Editing a minibinder against a PaaI family thioesterase

The binder covers a mostly helical patch near the N-terminus of a PaaI family thioesterase from Candidatus Sysuiplasma superficiale. Small and polar side chains lie between arginines there, with a glutamate on a neighboring strand. The 67-residue binder meets this surface with its second and third helices.

Target sequence: MPEKTDDVSSLARLSSIIRGDPFLGHLGVEVLEVRKGYAKLRMPDSEVVLRYGGIVNGGAVCTLIDAAGGTATATVNQGKNQVTVELKVNFLETVPRGDMVCEAKVVRGGRNIVVAEMDLFDRNQRLCAKGIGTWMILYDAKFKV

Starting binder: MSDEEFAALKRAFKRAAAVASSTAEMVDWIYRQSRENGYSPEVTKRLFDLLVAYVEGDAEKIDRLLN

All structures here are computed, and the effect of each edit is inferred from those predictions rather than measured. Each design is built on and compared with the template, the best design so far. Edited positions always belong to the binder.

1. Alanine 17 to phenylalanine and tyrosine 54 to methionine alter helices 1 and 3, where Ala17 grazes target Met1 and Tyr54 rests against it. The pair is predicted to be neutral, so the template stays. Neither new residue holds a steady contact, and binder Met26 also leaves Met1, suggesting that the target's N-terminal tip contributes little.

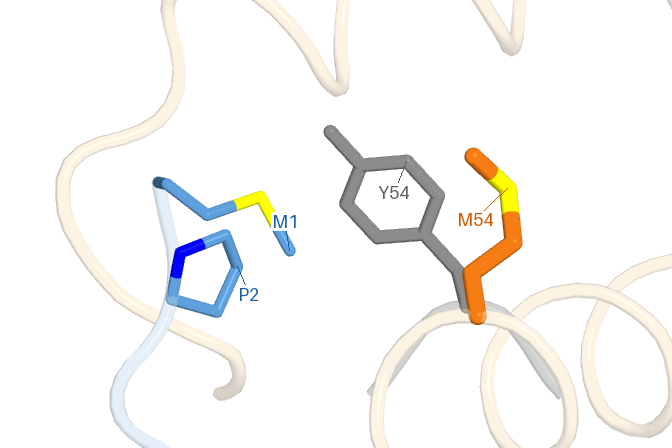
Tyrosine 54 to methionine near target Met1 and Pro2, with the old side chain gray, the new one orange and target residues blue. In every panel, a dashed line is a polar contact in that particular model; only those that persist from model to model count as bonds in the text.

2. Threonine 23 to serine trims a helix 2 residue touching target Val8, while glutamate 56 to leucine replaces the helix 3 salt bridge partner of target Arg13. The design underperforms badly in silico and is dropped. It has no reliable placement on the target. Leucine cannot pair with arginine, a plausible cause, though the lost threonine methyl may also matter.

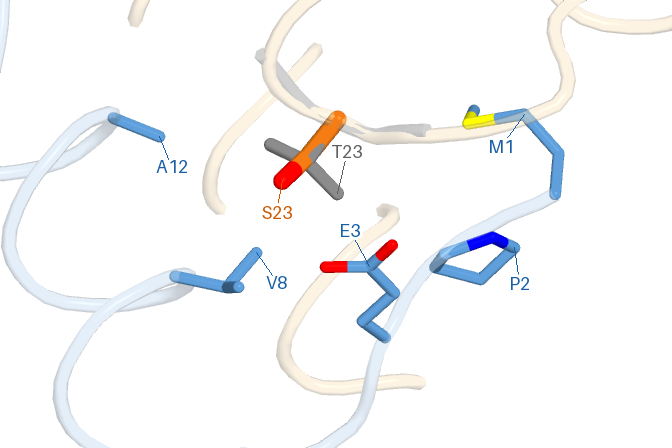
Threonine 23 to serine, with target Glu3, Val8 and Ala12.

3. In the loop before helix 2, the edits are alanine 20 to isoleucine and serine 22 to arginine. Ala20 has no stable target contact, and Ser22 only brushes target Glu3. Predicted binding is sharply reduced, with no dependable complex, and both edits are discarded. The old contacts do not explain this; larger residues may disturb the loop.

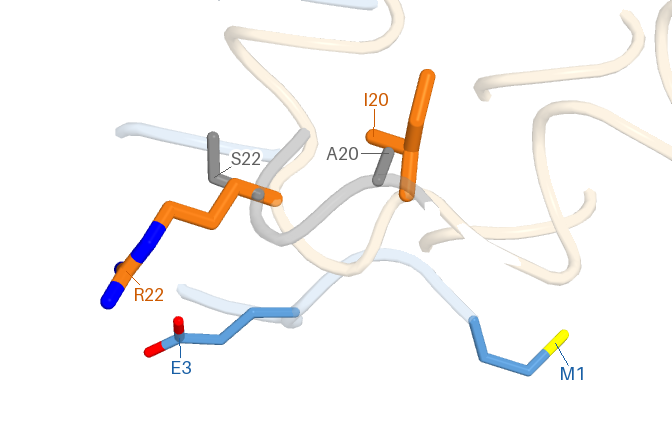
Alanine 20 to isoleucine and serine 22 to arginine, near target Met1 and Glu3.

4. This design combines arginine 35 to aspartate with valine 52 to methionine. Arg35, on helix 2, forms a salt bridge with target Glu30 close to target Arg42, and Val52, on helix 3, sits against target Ala12 and Arg13. It ranks far worse and is set aside. Its position is uncertain, but aspartate could repel Glu30, and methionine may be too long for valine's site.

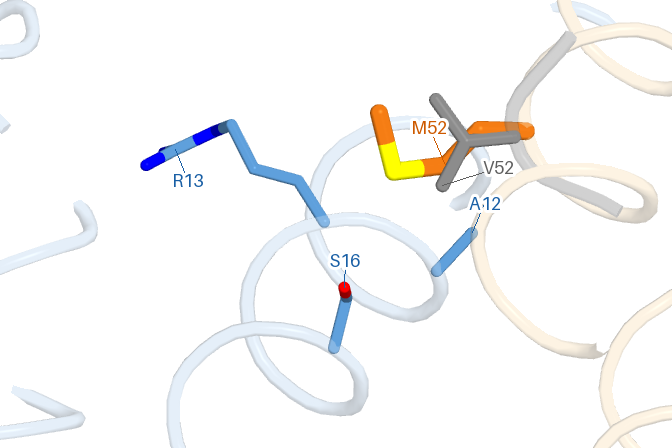
Valine 52 to methionine, with target Ala12, Arg13 and Ser16.

5. Alanine 24 to valine and methionine 26 to tyrosine enlarge helix 2 residues that respectively skim target Leu11 and lie against target Met1. The pair is predicted to be deleterious and is not kept. Val24 only grazes target Val8 and Leu11, Tyr26 meets target Pro2, and binder Val55 loses target Ser9. The added bulk seems to shuffle peripheral contacts without improving the fit.

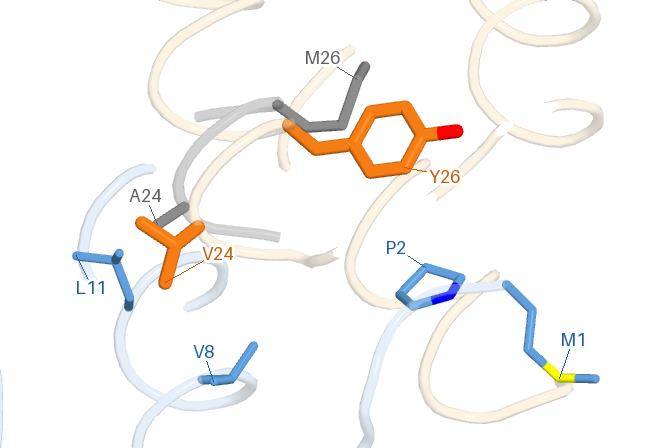
Alanine 24 to valine and methionine 26 to tyrosine, with target Met1, Pro2, Val8 and Leu11.

6. Helix 3 receives phenylalanine 48 to leucine and valine 55 to glutamate. Phe48 covers target Ser15 and Ser16, while Val55 touches target Ser9 and hydrogen bonds through its backbone to target Lys4. The design outperforms the template in silico and replaces it. Leu48 keeps both serines and adds target Arg19, whereas Glu55 merely brushes target Ala12. Binder Met26 and Tyr54 release target Met1, and binder Lys45 loses its packing against Ser16 but keeps the hydrogen bond. Leucine may seat better on the target helix, although the edits cannot be credited separately.

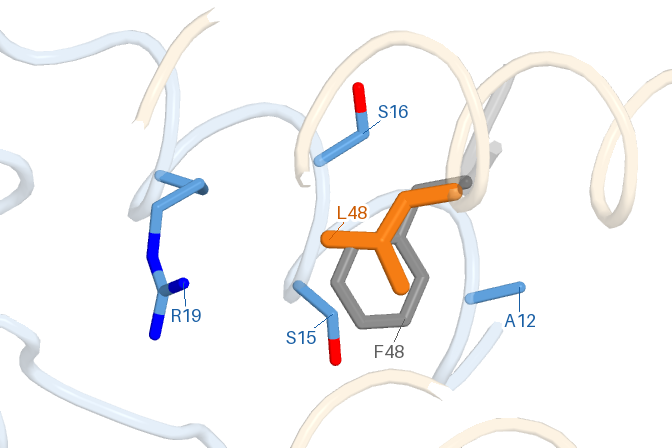
Phenylalanine 48 to leucine, with target Ala12, Ser15, Ser16 and Arg19.

7. Leucine 51 to phenylalanine and glutamate 56 to phenylalanine put rings on helix 3, where Leu51 contacts target Ala12 and Glu56 pairs with target Arg13. Predicted binding falls steeply, so the template stands. No credible binding mode emerges. The salt bridge is necessarily lost, and a ring may also crowd Ala12.

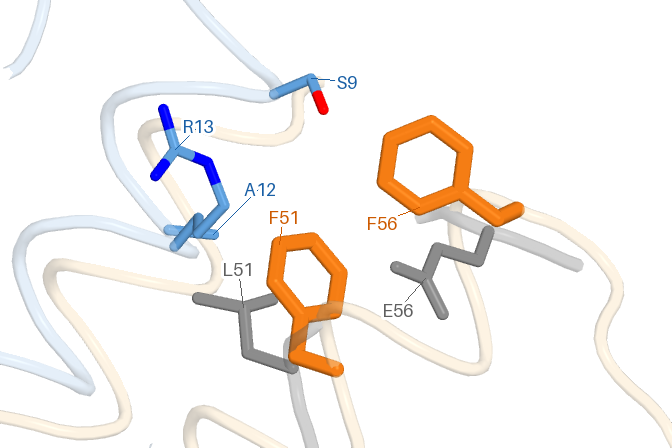
Leucine 51 and glutamate 56, each to phenylalanine, with target Ser9, Ala12 and Arg13.

8. Next come proline 41 to aspartate and leucine 48 to histidine. Pro41, early in helix 3, rests on target Arg19 and Gly25, and Leu48 spans target Ser15, Ser16 and Arg19. The design ranks much worse, cannot be placed reliably and is rejected. Both edits put polar groups at packing sites, where shedding water may cost more than new interactions repay.

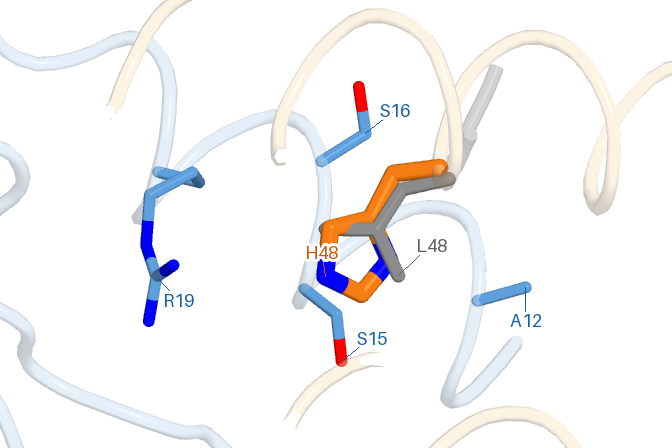
Leucine 48 to histidine, with target Ala12, Ser15, Ser16 and Arg19.

9. Aspartate 49 to glutamate lengthens a helix 3 residue hydrogen bonded to target Ser16, and glutamate 56 to histidine changes the partner of target Arg13. Together they are predicted to be strongly deleterious, and neither is retained. The complex is poorly defined. Histidine offers no negative charge, and the longer acid may overshoot Ser16.

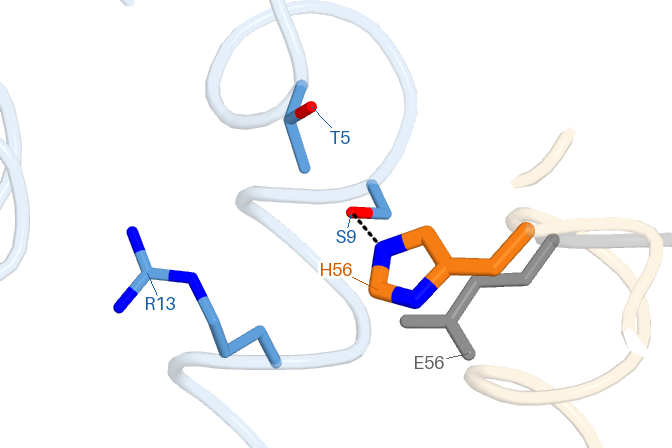
Glutamate 56 to histidine, with target Thr5, Ser9 and Arg13.

10. Serine 22 to aspartate charges a loop position now without steady target contact, and leucine 51 to methionine alters the residue against target Ala12. This design underperforms in silico, leaving the template in place. Asp22 finds no partner and Met51 still meets Ala12, so the contacts offer no explanation. Methionine's greater flexibility is one possibility.

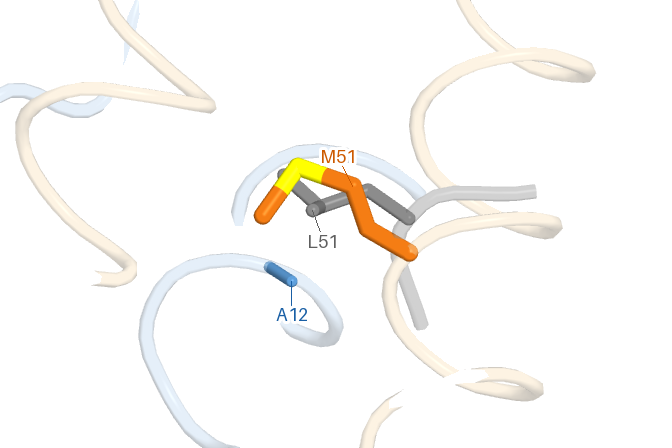
Leucine 51 to methionine, beside target Ala12.

11. Leucine 48 to isoleucine and valine 52 to leucine reshape the residues covering target Ser15, Ser16 and Arg19, and target Ala12 and Arg13, respectively. Predicted binding is greatly reduced, and the edits are dropped. No trustworthy arrangement is found. Since both positions stay hydrophobic, branching and length probably matter at one or both.

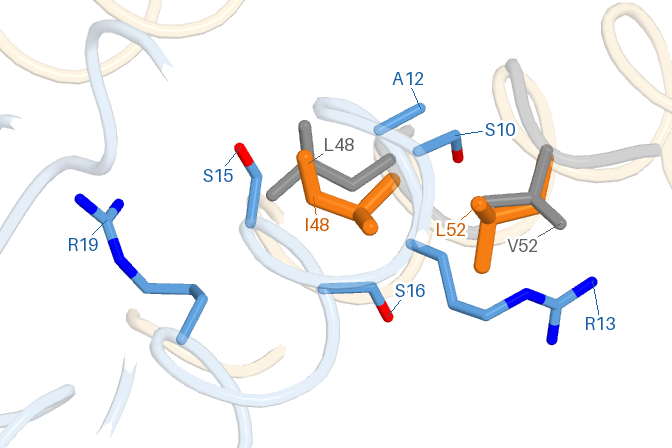
Leucine 48 to isoleucine and valine 52 to leucine, with target Ala12, Arg13, Ser15, Ser16 and Arg19.

12. Valine 27 to leucine extends a helix 2 residue lying on target Leu11 and Ala12, while proline 41 to alanine shrinks the one on target Arg19 and Gly25. The design ranks far below the template, which stays. Leu27 keeps Leu11 but loses Ala12, and Ala41 keeps Gly25 but loses Arg19. Each original side chain apparently has the shape to bridge its neighbors.

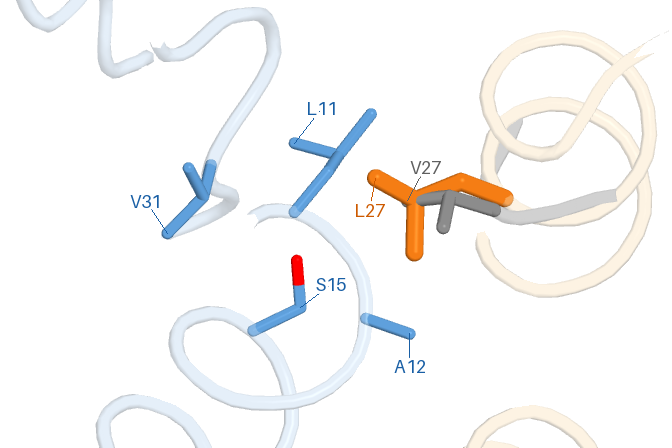
Valine 27 to leucine, with target Leu11, Ala12, Ser15 and Val31.

13. On helix 2, threonine 23 to glutamate and valine 27 to tyrosine replace a light contact with target Ala12 and a closer one with target Leu11 and Ala12. The combination is predicted to be highly deleterious and is abandoned. Its docking is unresolved. Tyrosine may be too large for valine's site, and glutamate may sit poorly beside this nonpolar patch.

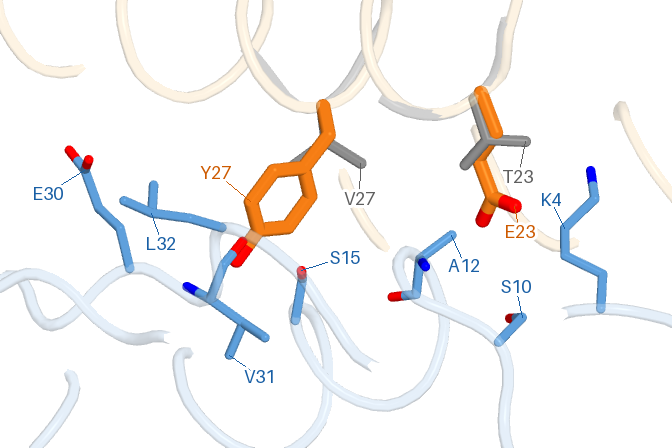
Threonine 23 to glutamate and valine 27 to tyrosine, with target Lys4, Ala12, Ser15 and Val31.

14. Leucine 51 to phenylalanine, opposite target Ala12, now accompanies glutamate 56 to proline, opposite target Arg13. The design underperforms heavily in silico, with no convincing complex, and is not carried forward. Proline removes the charge and may distort the helix end. Because Phe51 again comes with the loss of Glu56, its own effect remains unknown.

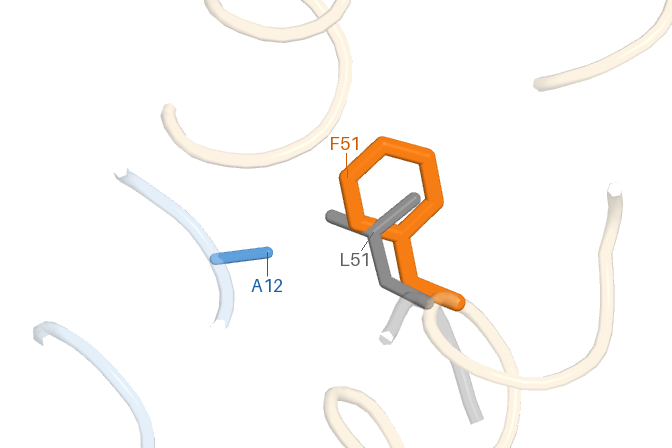
Leucine 51 to phenylalanine, beside target Ala12.

15. Serine 34 to glutamate and arginine 35 to proline change adjacent helix 2 residues. Ser34 now only skims target Arg19, while Arg35 pairs with target Glu30. The ranking drops sharply, and the template is retained. The binder has no well-defined position. Proline removes the salt bridge and probably strains the helix, which could mask any attraction between Glu34 and Arg19.

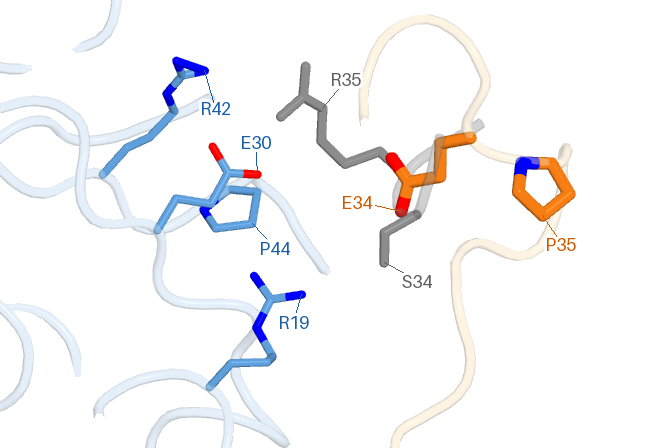
Serine 34 to glutamate and arginine 35 to proline, with target Arg19, Glu30 and Arg42.

16. Lysine 45 to arginine and glutamate 56 to aspartate both preserve charge on helix 3. Lys45 hydrogen bonds to target Ser16 and lies over target Gly20, and Glu56 pairs with target Arg13. Predicted binding is much reduced, so neither edit is adopted. No reliable complex results, suggesting that charge alone is insufficient: aspartate may fall short of Arg13, or arginine may fit poorly over Gly20.

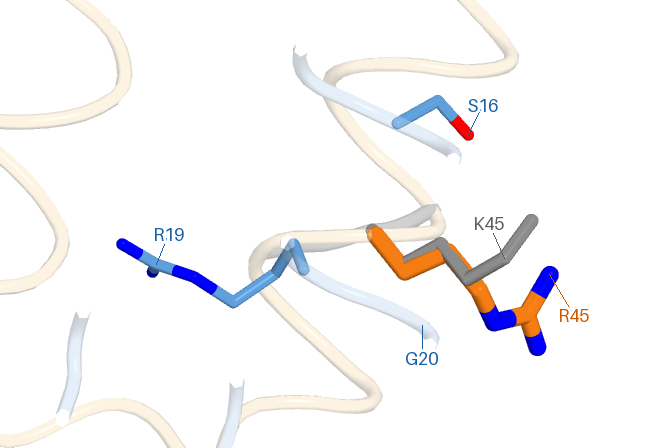
Lysine 45 to arginine, with target Ser16, Arg19 and Gly20.

17. Aspartate 3 to proline and alanine 17 to leucine change helix 1 residues with no steady target contact. The pair is predicted to be beneficial and becomes the template. Neither new residue engages the target steadily, but binder Lys45 now also lies against target Arg19. The benefit is presumably indirect: proline can suit a helix's first turn, and leucine may improve the binder's internal packing.

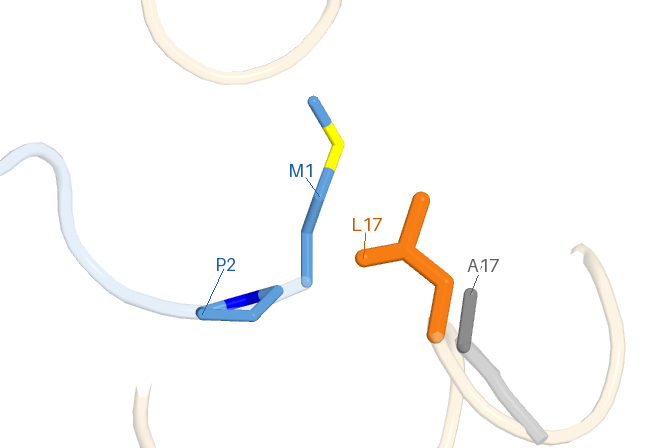
Alanine 17 to leucine, near target Met1 and Pro2.

Design 17 is the best overall. It ranks better than the starting binder, has a confidently predicted interface, and carries Pro3, Leu17, Leu48 and Glu55.

Final binder: MSPEEFAALKRAFKRALAVASSTAEMVDWIYRQSRENGYSPEVTKRLLDLLVAYEEGDAEKIDRLLN

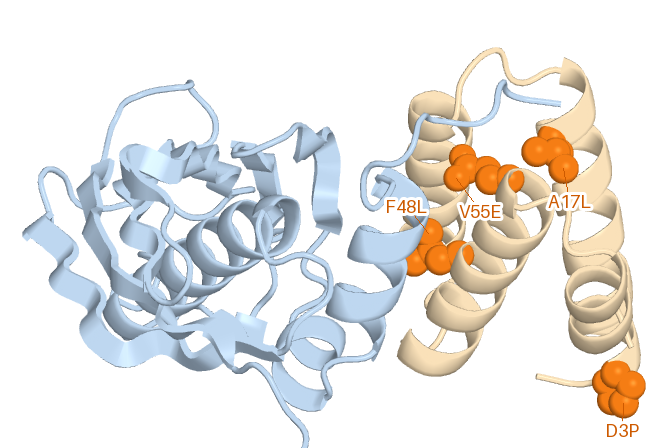
The final complex, with the target pale blue, the binder pale orange and side chains that differ from the start as orange spheres.

The predictions favor compact, closely fitted nonpolar side chains along the target helix: binder Val27, Leu51 and Val52 around target Ala12, binder Leu48 over target Ser15, Ser16 and Arg19, and binder Pro41 against target Arg19 and Gly25. Contact with the target's N-terminal tip appears dispensable.

Polar groups frame this core. Binder Lys45 and Asp49 hydrogen bond to target Ser16, binder Thr44 to target Arg19, and binder Tyr31 to target Ser15 and the backbone of target Val31, though positions 31 and 44 are untested. Salt bridges join binder Arg35 to target Glu30 and binder Glu56 to target Arg13, and every design altering either ranks far worse.

Since all edits come in pairs, individual blame is uncertain. Overall, the predictions argue against losing those salt bridges, enlarging the valines, putting polar groups at packing sites or adding proline to the binding helices, and they favor matching side-chain length and branching as well as chemistry.